The target is an SRPBCC family protein from Mycobacteriales: MRSIHTAPQVFRKVSEIDCPIERVWQRVTTQEGINDEMNPYLKMTMPRRFRGKSIADVTPGTRIGKSVLLLFGIVPFGFDDITIAEIEPGRMFREESVMTGMRIWVHHRTLEPDGDKTIVSDEITLAPQAPMGLIPGWGALLSAVLSAFFTHRHRRLRRGLTGASQ

The starting design is a 73-residue minibinder with three helices: MTRAERRLSRLIEAYIAELLAFAASDDLGESDPESDPETVDRLYRYLERMERVMRRNGISLEAFARIWVAAAR

Predicted structure:
Amino acid sequence: MRSIHTAPQVFRKVSEIDCPIERVWQRVTTQEGINDEMNPYLKMTMPRRFRGKSIADVTPGTRIGKSVLLLFGIVPFGFDDITIAEIEPGRMFREESVMTGMRIWVHHRTLEPDGDKTIVSDEITLAPQAPMGLIPGWGALLSAVLSAFFTHRHRRLRRGLTGASQ
Amino acid sequence: MTRAERRLSRLIEAYIAELLAFAASDDLGESDPESDPETVDRLYRYLERMERVMRRNGISLEAFARIWVAAAR
Repeated sequence: MRSIHTAPQVFRKVSEIDCPIERVWQRVTTQEGINDEMNPYLKMTMPRRFRGKSIADVTPGTRIGKSVLLLFGIVPFGFDDITIAEIEPGRMFREESVMTGMRIWVHHRTLEPDGDKTIVSDEITLAPQAPMGLIPGWGALLSAVLSAFFTHRHRRLRRGLTGASQ
Repeated sequence: MTRAERRLSRLIEAYIAELLAFAASDDLGESDPESDPETVDRLYRYLERMERVMRRNGISLEAFARIWVAAAR
């Protein structure tokens, strides 16, 4: 360990989307769908070999590669080195990342059918990197900001799927 | 812009250049194991140096954001 660190923060967001699970899965496993969820606040680039492709067909442990994080789609500030540690096609993936500012980043997204609707669950485990991680309360603040960001992501996802169905 | 703010701007420019090079290495195939861990360490050291300059010179988060946007051009 290079630094003293605090316990990880965990938050969870759950939404019901009036859209069949197959369509939800197709959208949440593509670069375009993921970036639409984050629009207008954040954009992730993708390695050239993976652009325009889906993570839906990777095997567990597959490293997608390094993405640049662009604030408001323009200002580079960080990176996200993405591994799909676990995947159940049509149902779930778990991303584990080496990411700017984070000692720990785990994103577990699960889809469950509810009749003709879909329950989308996101669970994030994070711990900030030193030196910011040593500031009391920083992890909780970051967790709160990112929790709000996932609320936004769920709103965008719902709009993209249900607006298109009309 | 103050002398400290110019130093901060240069650190941000160097960080962004290193960041973009780090991300681009995947487009060339296999990552060099020696450069990847060392590159991540260098990126974090830039961030630490930025924090030290900010703290020692009383540079606000607002000024930091403004300088970052300018340096990223």

The target site has a hydrophobic region, built from strand residues Val68 and Val75 to Phe79, and a polar, largely basic region comprising Thr45, Arg48, Arg49, Arg51, Arg63 and Lys66. Target segments Val98 to Met102 and Gln129 to Met132 complete it. All structures and outcomes here are computed predictions, and none is measured. Each variant makes replacements in the current lead, the best binder so far, which is initially the starting design.

## Variant 1

Leucine 19 to glutamine, alanine 23 to glutamate and leucine 43 to glutamine are combined. Binder Leu19 lies across target Pro76 to Phe79, Ala23 grazes target Lys66 and Val68, and Leu43 meets target Phe79.

Predicted binding is much weaker, and no reliable pose emerges. Polar groups probably suit the hydrophobic region poorly, although their individual effects cannot be separated.

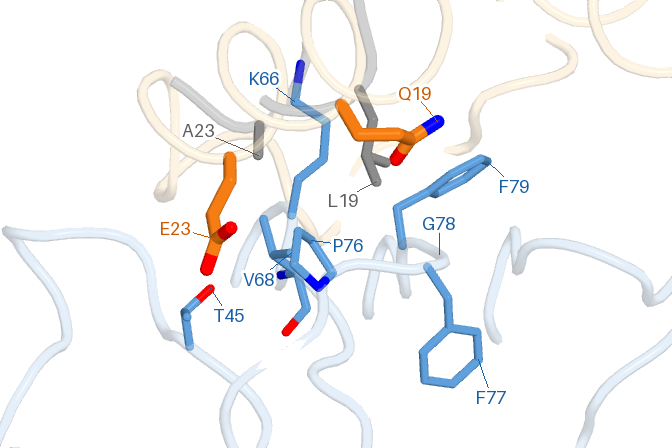
Leucine 19 to glutamine and alanine 23 to glutamate, overlaid on the earlier pose, with old side chains gray, new ones orange and target residues, including Val68 and Phe79, blue. Here and below, any dashes link polar atoms that lie close in one sampled model; the text goes by what most predictions agree on, which may be fewer bonds.

## Variant 2

Isoleucine 16 to serine accompanies valine 40 to alanine. The former residue lightly touches target Pro76, and the latter, in helix 2, rests on target Phe79.

Predicted affinity is lower. Both contacts persist, so smaller side chains may simply bury less surface. Binder Tyr44 also loses its hydrogen bond to the target Met99 backbone.

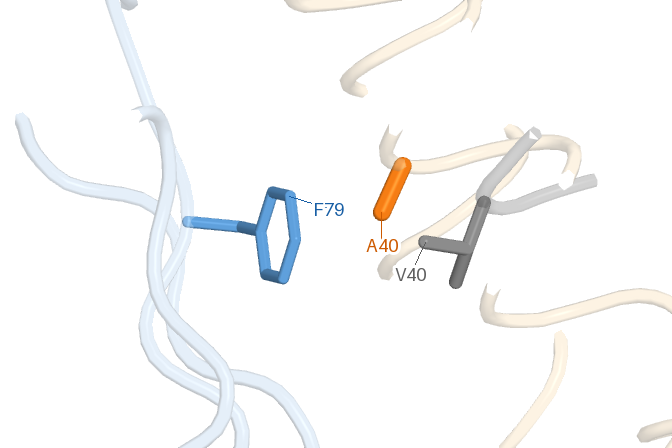
Valine 40 to alanine beside target Phe79.

## Variant 3

The sole replacement is aspartate 27 to lysine. This helix 1 aspartate lies against target Arg48 and hydrogen-bonds to its backbone.

The result is far weaker predicted binding. Lysine loses both interactions and only brushes target Arg49, plausibly because the basic surroundings repel it.

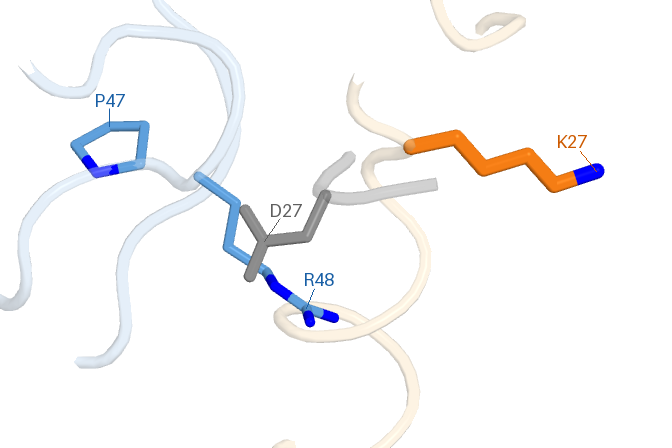
Aspartate 27 to lysine near target Pro47 and Arg48.

## Variant 4

This variant carries aspartate 41 to asparagine, tyrosine 44 to phenylalanine and alanine 72 to leucine. Binder Asp41 has no steady contact, Tyr44 hydrogen-bonds to the target Met99 backbone, and Ala72 skims target Val75 and Pro76.

Predicted binding is weaker. Asn41 grazes target Gln129, Phe44 lies along target Gln129 to Pro131, and Leu72 meets target Val75 and Pro76 more closely. The added packing may not repay the loss of the tyrosine hydroxyl.

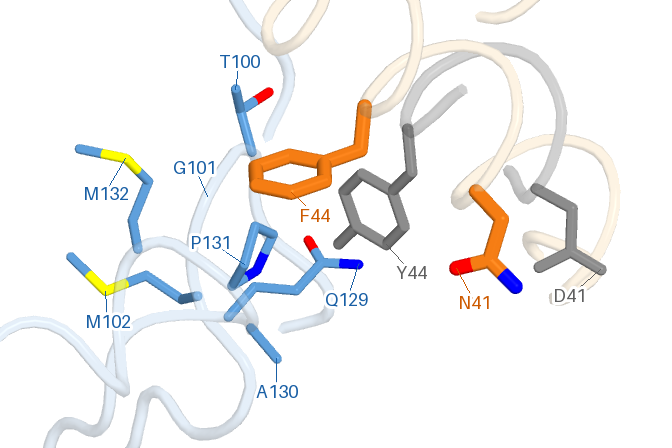
Tyrosine 44 to phenylalanine and aspartate 41 to asparagine near target Gln129 to Met132.

## Variant 5

The replacements are leucine 19 to isoleucine, aspartate 27 to glutamate and leucine 43 to methionine. The original residues contact target Pro76 to Phe79, Arg48 and Phe79, respectively.

Together they give lower predicted affinity. Ile19 shifts to target Val68, Phe77 and Gly78, Glu27 trades target Arg48 for a salt bridge with Arg51, and Met43 keeps target Phe79. Indirect losses may matter: binder Tyr15 no longer rests on target Phe77, and binder Asp26 loses its salt bridge with target Lys66.

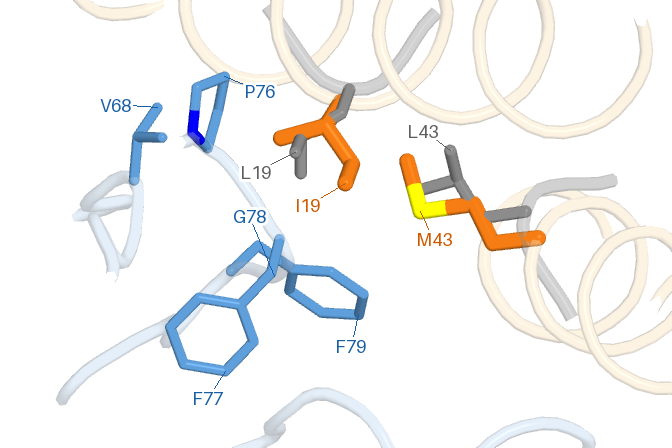
Leucine 19 to isoleucine and leucine 43 to methionine with target Val68 and Pro76 to Phe79.

## Variant 6

Glutamate 62 to alanine alters a helix 3 position with no steady target contact.

Predicted binding is essentially unchanged, and the replacement is not kept. Alanine likewise makes no lasting contact, consistent with a position outside the interface.

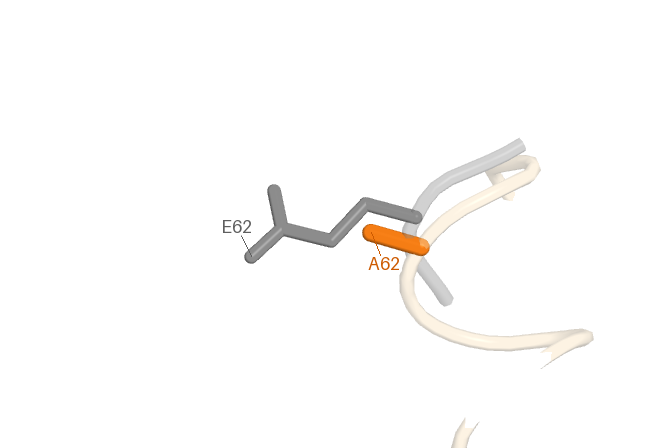
Glutamate 62 to alanine, with no target residue close enough to draw.

## Variant 7

Leucine 19 to isoleucine now joins phenylalanine 22 to tyrosine and aspartate 27 to glutamine. Binder Leu19 covers target Pro76 to Phe79, and Asp27 engages target Arg48. Binder Phe22 lies against target Lys66 and Phe79, and its backbone hydrogen-bonds to that lysine.

Predicted binding is stronger, and all three replacements pass into the current lead. Gln27 hydrogen-bonds to target Thr45 and Arg51 and to the backbones of Thr45 and Lys66, while binder Asp26 gains a backbone-to-backbone bond with target Arg48. Tyr22 keeps the ring contacts without the backbone bond, and Ile19 retains only target Gly78. The neutral amide, both a donor and an acceptor, is a likely contributor, though it is not tested alone.

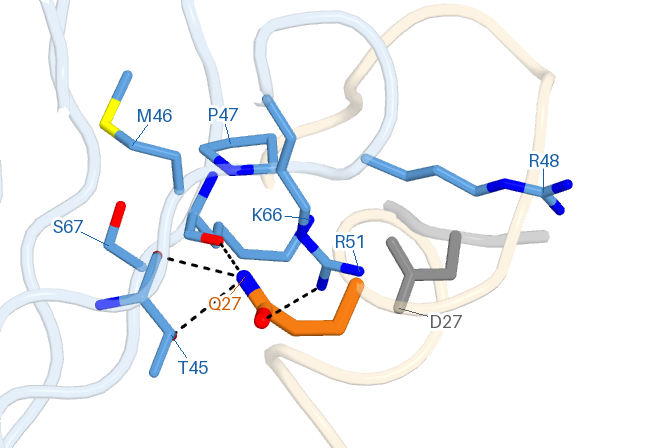
Aspartate 27 to glutamine among target Thr45, Arg51 and Lys66, with the old binder overlaid on the new pose.

## Variant 8

Tyrosine 15 to arginine changes a helix 1 residue that, in the current lead, hydrogen-bonds to target Thr100.

Predicted affinity is much lower, and the binder cannot be placed reliably. A flexible, charged chain is probably a poor substitute for an aromatic ring beside the hydrophobic region.

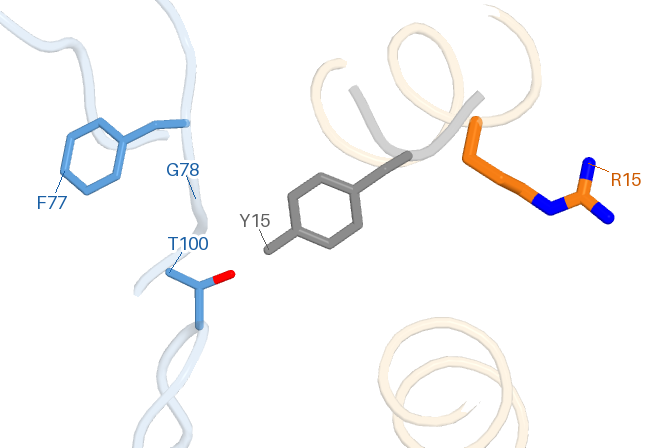
Tyrosine 15 to arginine near target Phe77 and Thr100, overlaid on the earlier pose.

## Variant 9

Alanine 23 to tryptophan comes with proline 33 to aspartate and glutamate 48 to tyrosine. Binder Ala23 skims target Lys66 and Val68, the backbone of loop residue Pro33 bonds to target Arg63, and Glu48 touches target Pro131.

This combination has much weaker predicted binding. Trp23 reaches target Thr45 and Val68, Asp33 pairs with target Arg49, and Tyr48 meets target Ala130 and Pro131. However, binder Asp26 loses its backbone-to-backbone bond with target Arg48 and its salt bridge with Lys66, suggesting that added bulk or an altered loop displaces established contacts.

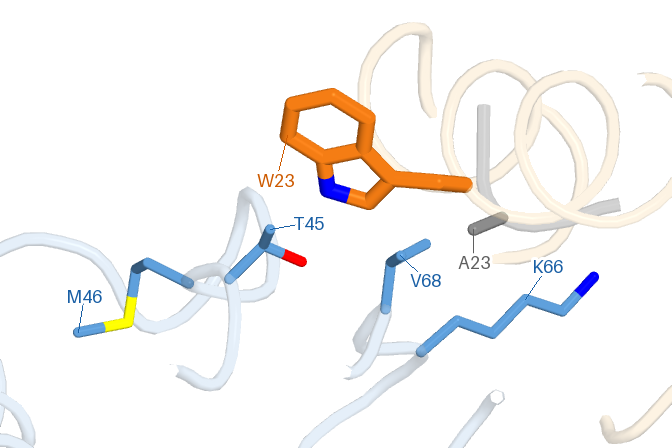
Alanine 23 to tryptophan beside target Thr45, Lys66 and Val68.

## Variant 10

Helix 1 receives isoleucine 19 to threonine, alanine 23 to leucine and glutamine 27 to phenylalanine. Ile19 touches target Gly78, Ala23 sits near target Lys66 and Val68, and Gln27 bonds to target Thr45, Arg51 and Lys66.

Predicted affinity is far lower, with no dependable pose. Phenylalanine cannot supply the amide's hydrogen bonds, and polarity at position 19 or crowding at 23 may add to the cost.

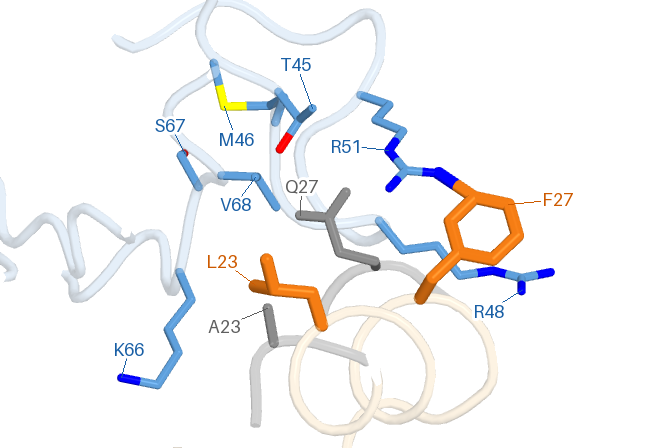
Glutamine 27 to phenylalanine and alanine 23 to leucine near target Thr45, Arg51, Lys66 and Val68.

## Variant 11

Tyrosine 15 to serine, tyrosine 22 to leucine and leucine 28 to glutamine are made together. Binder Tyr15 bonds to target Thr100, Tyr22 rests on target Lys66 and Phe79, and the Leu28 backbone bonds to target Arg48.

Much weaker predicted binding follows, and the binder's placement is uncertain. Removing two aromatic rings from the contact face is a plausible cause.

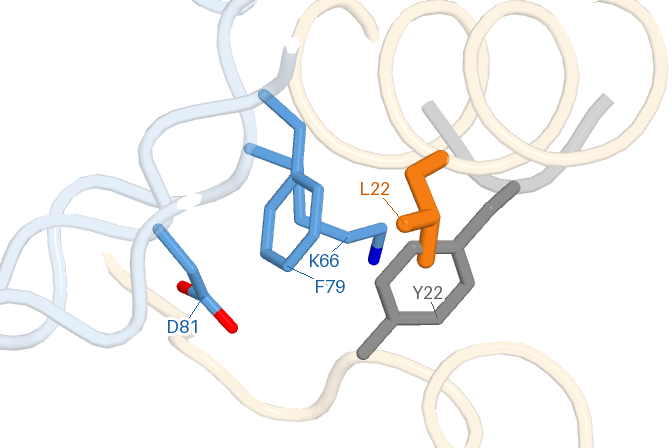
Tyrosine 22 to leucine near target Lys66, Phe79 and Asp81, overlaid on the earlier pose.

## Variant 12

This variant combines isoleucine 16 to valine, serine 31 to glutamate and tryptophan 68 to serine. Binder Ile16 meets target Pro76, and Ser31 brushes target Arg49. From helix 3, Trp68 lies on target Phe77 and hydrogen-bonds to the Pro76 backbone.

Predicted binding is far weaker, and no trustworthy complex results. Loss of the indole, which provides both packing and a hydrogen bond, may be the largest factor.

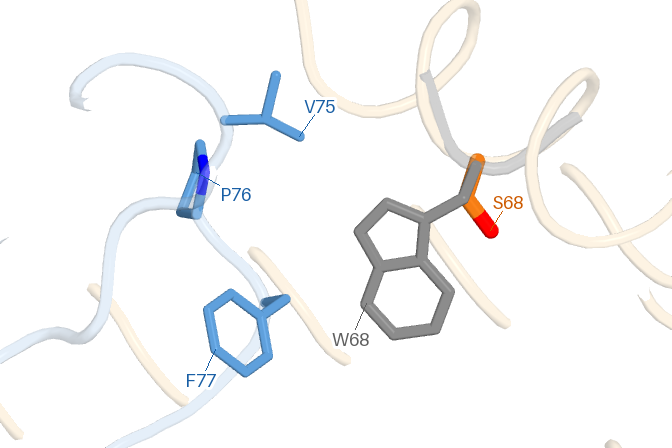
Tryptophan 68 to serine near target Val75 to Phe77, overlaid on the earlier pose.

## Variant 13

Isoleucine 19 to leucine restores the starting residue at a position now resting only on target Gly78.

Predicted affinity is higher, making this the current lead. Leu19 reaches target Phe79 as well, binder Tyr15 settles back onto target Phe77, and Tyr22 bonds to target Asp81. Leucine, which branches farther from the backbone, appears to fit better, so variant 7 probably gains despite its isoleucine.

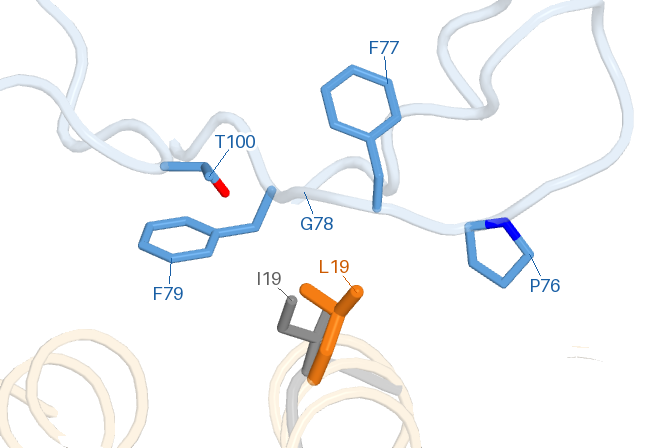
Isoleucine 19 to leucine against target Pro76 to Phe79.

## Variant 14

Arginine 7 to glutamate is paired with glutamine 27 to aspartate. Binder Arg7 has no steady contact, whereas Gln27 bonds to target Thr45, Arg51 and Lys66.

The pair gives much lower predicted affinity. Glu7 stays unengaged, Asp27 merely grazes target Arg48, and binder Asp26 loses its backbone bond to that arginine. Aspartate, shorter and lacking a side-chain donor, seems unable to sustain the network.

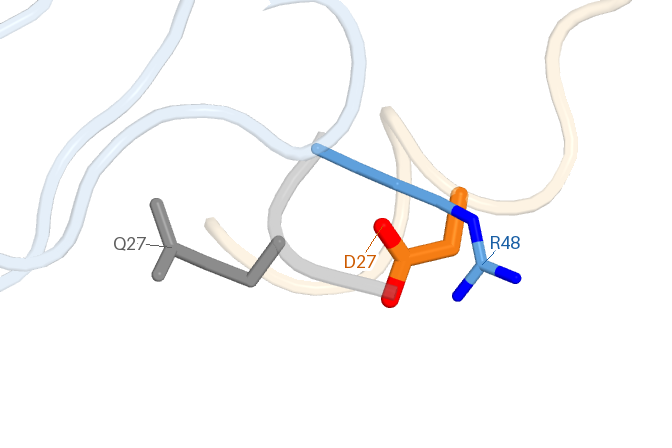
Glutamine 27 to aspartate near target Arg48, with the old binder overlaid on the new pose.

## Variant 15

Glutamine 27 to aspartate recurs, now with glutamate 13 to lysine. Binder Glu13 has no lasting contact, and Gln27 holds the same three target partners.

Predicted binding is again much weaker. Lys13 finds no steady partner, and Asp27 resumes its starting contacts with target Arg48. Two similar outcomes with different noncontacting companions point toward position 27 as the cause.

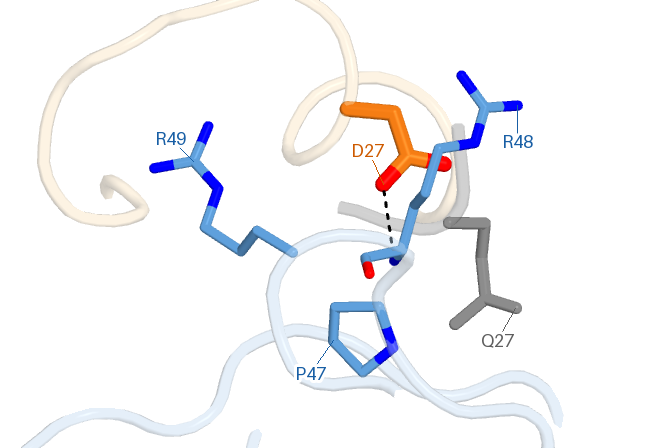
Glutamine 27 to aspartate beside target Pro47 to Arg49.

## Variant 16

Leucine 20 to histidine changes a helix 1 side chain that rests on target Val68.

This single replacement leaves predicted affinity far lower. His20 contacts target Pro76 instead, and binder Gln27 loses bonds to target Thr45 and Arg51. The more polar ring may shift the helix enough to disturb the polar region.

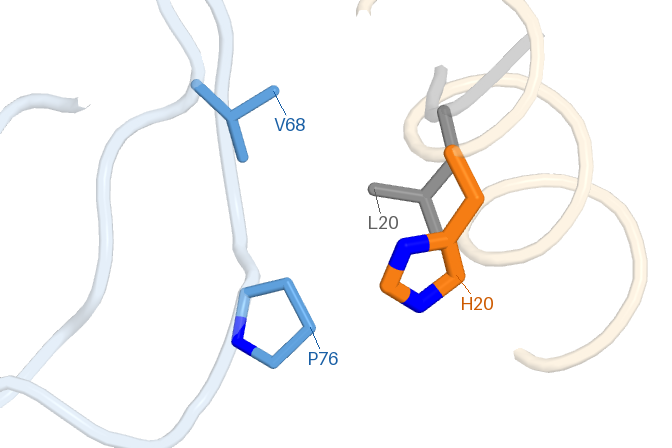
Leucine 20 to histidine with target Val68 and Pro76.

## Variant 17

Isoleucine 16 to leucine accompanies threonine 39 to serine. In the current lead, Ile16 only skims target Pro76, and Thr39 has no steady contact.

Predicted binding is stronger, and both replacements enter the current lead. Leu16 sits against target Pro76, while Ser39 remains unengaged, suggesting that the leucine matters more. Binder Gln27 gains packing with target Thr45 and the Glu34 backbone bonds to target Lys66, although Leu20 leaves target Val68 and Tyr22 loses its bond to target Asp81.

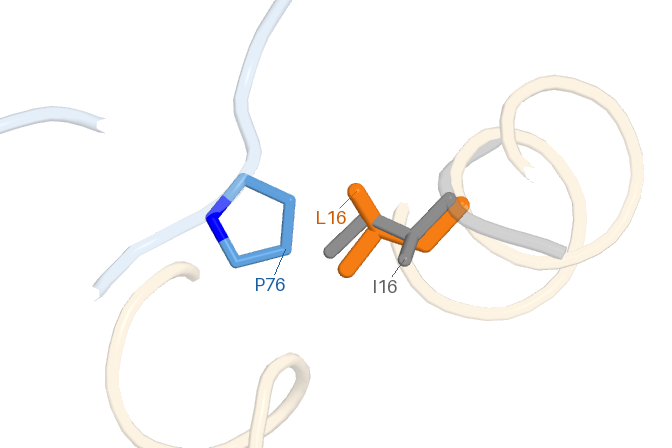
Isoleucine 16 to leucine beside target Pro76.

## Variant 18

Alanine 23 to valine comes with methionine 50 to isoleucine and arginine 52 to glutamate. Binder Ala23 lightly touches target Lys66 and Val68, and the two helix 2 residues lack steady contacts.

Predicted affinity is much lower. Ile50 and Glu52 remain unengaged, while Val23 presses on target Lys66 to Val68, and binder Asp26 and Gln27 both lose polar interactions. As in variant 9, extra bulk may hold the helix away from its partners.

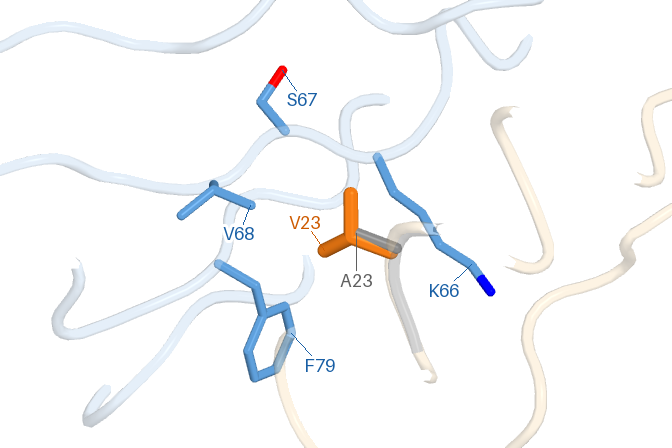
Alanine 23 to valine near target Lys66 to Val68 and Phe79.

## Final design and target preferences

The best design overall is variant 17: MTRAERRLSRLIEAYLAELLAYAASDQLGESDPESDPESVDRLYRYLERMERVMRRNGISLEAFARIWVAAAR

It differs from the start by Leu16, Tyr22, Gln27 and Ser39. Its predicted binding is much stronger, and its interface is modelled with confidence.

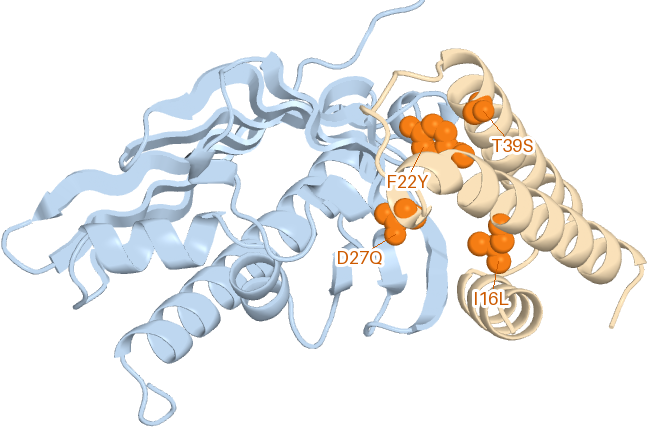
The final complex, with the target pale blue, the binder pale orange and side chains that differ from the start as orange spheres.

Over the target's hydrophobic region, the predictions favor leucine at binder positions 16, 19 and 20 and aromatic rings at 15, 22 and 68. Binder Val40 and Leu43 cover target Phe79, and Tyr44 offers a hydroxyl to the target backbone. In the polar region, they favor binder Asp26 paired with target Lys66, and Gln27 bonding to target Thr45, Arg51 and Lys66. Binder loop residues Glu30 and Asp32 add salt bridges with target Arg48 and Arg49.

The predictions disfavor arginine at binder position 15, histidine at 20, isoleucine or polar residues at 19, and charged residues at 27. They also favor keeping alanine at 23, since every larger residue tried there accompanies much weaker predicted binding. That preference, like several others, rests on combined replacements and is less certain than those isolated at positions 15, 19, 20 and 27.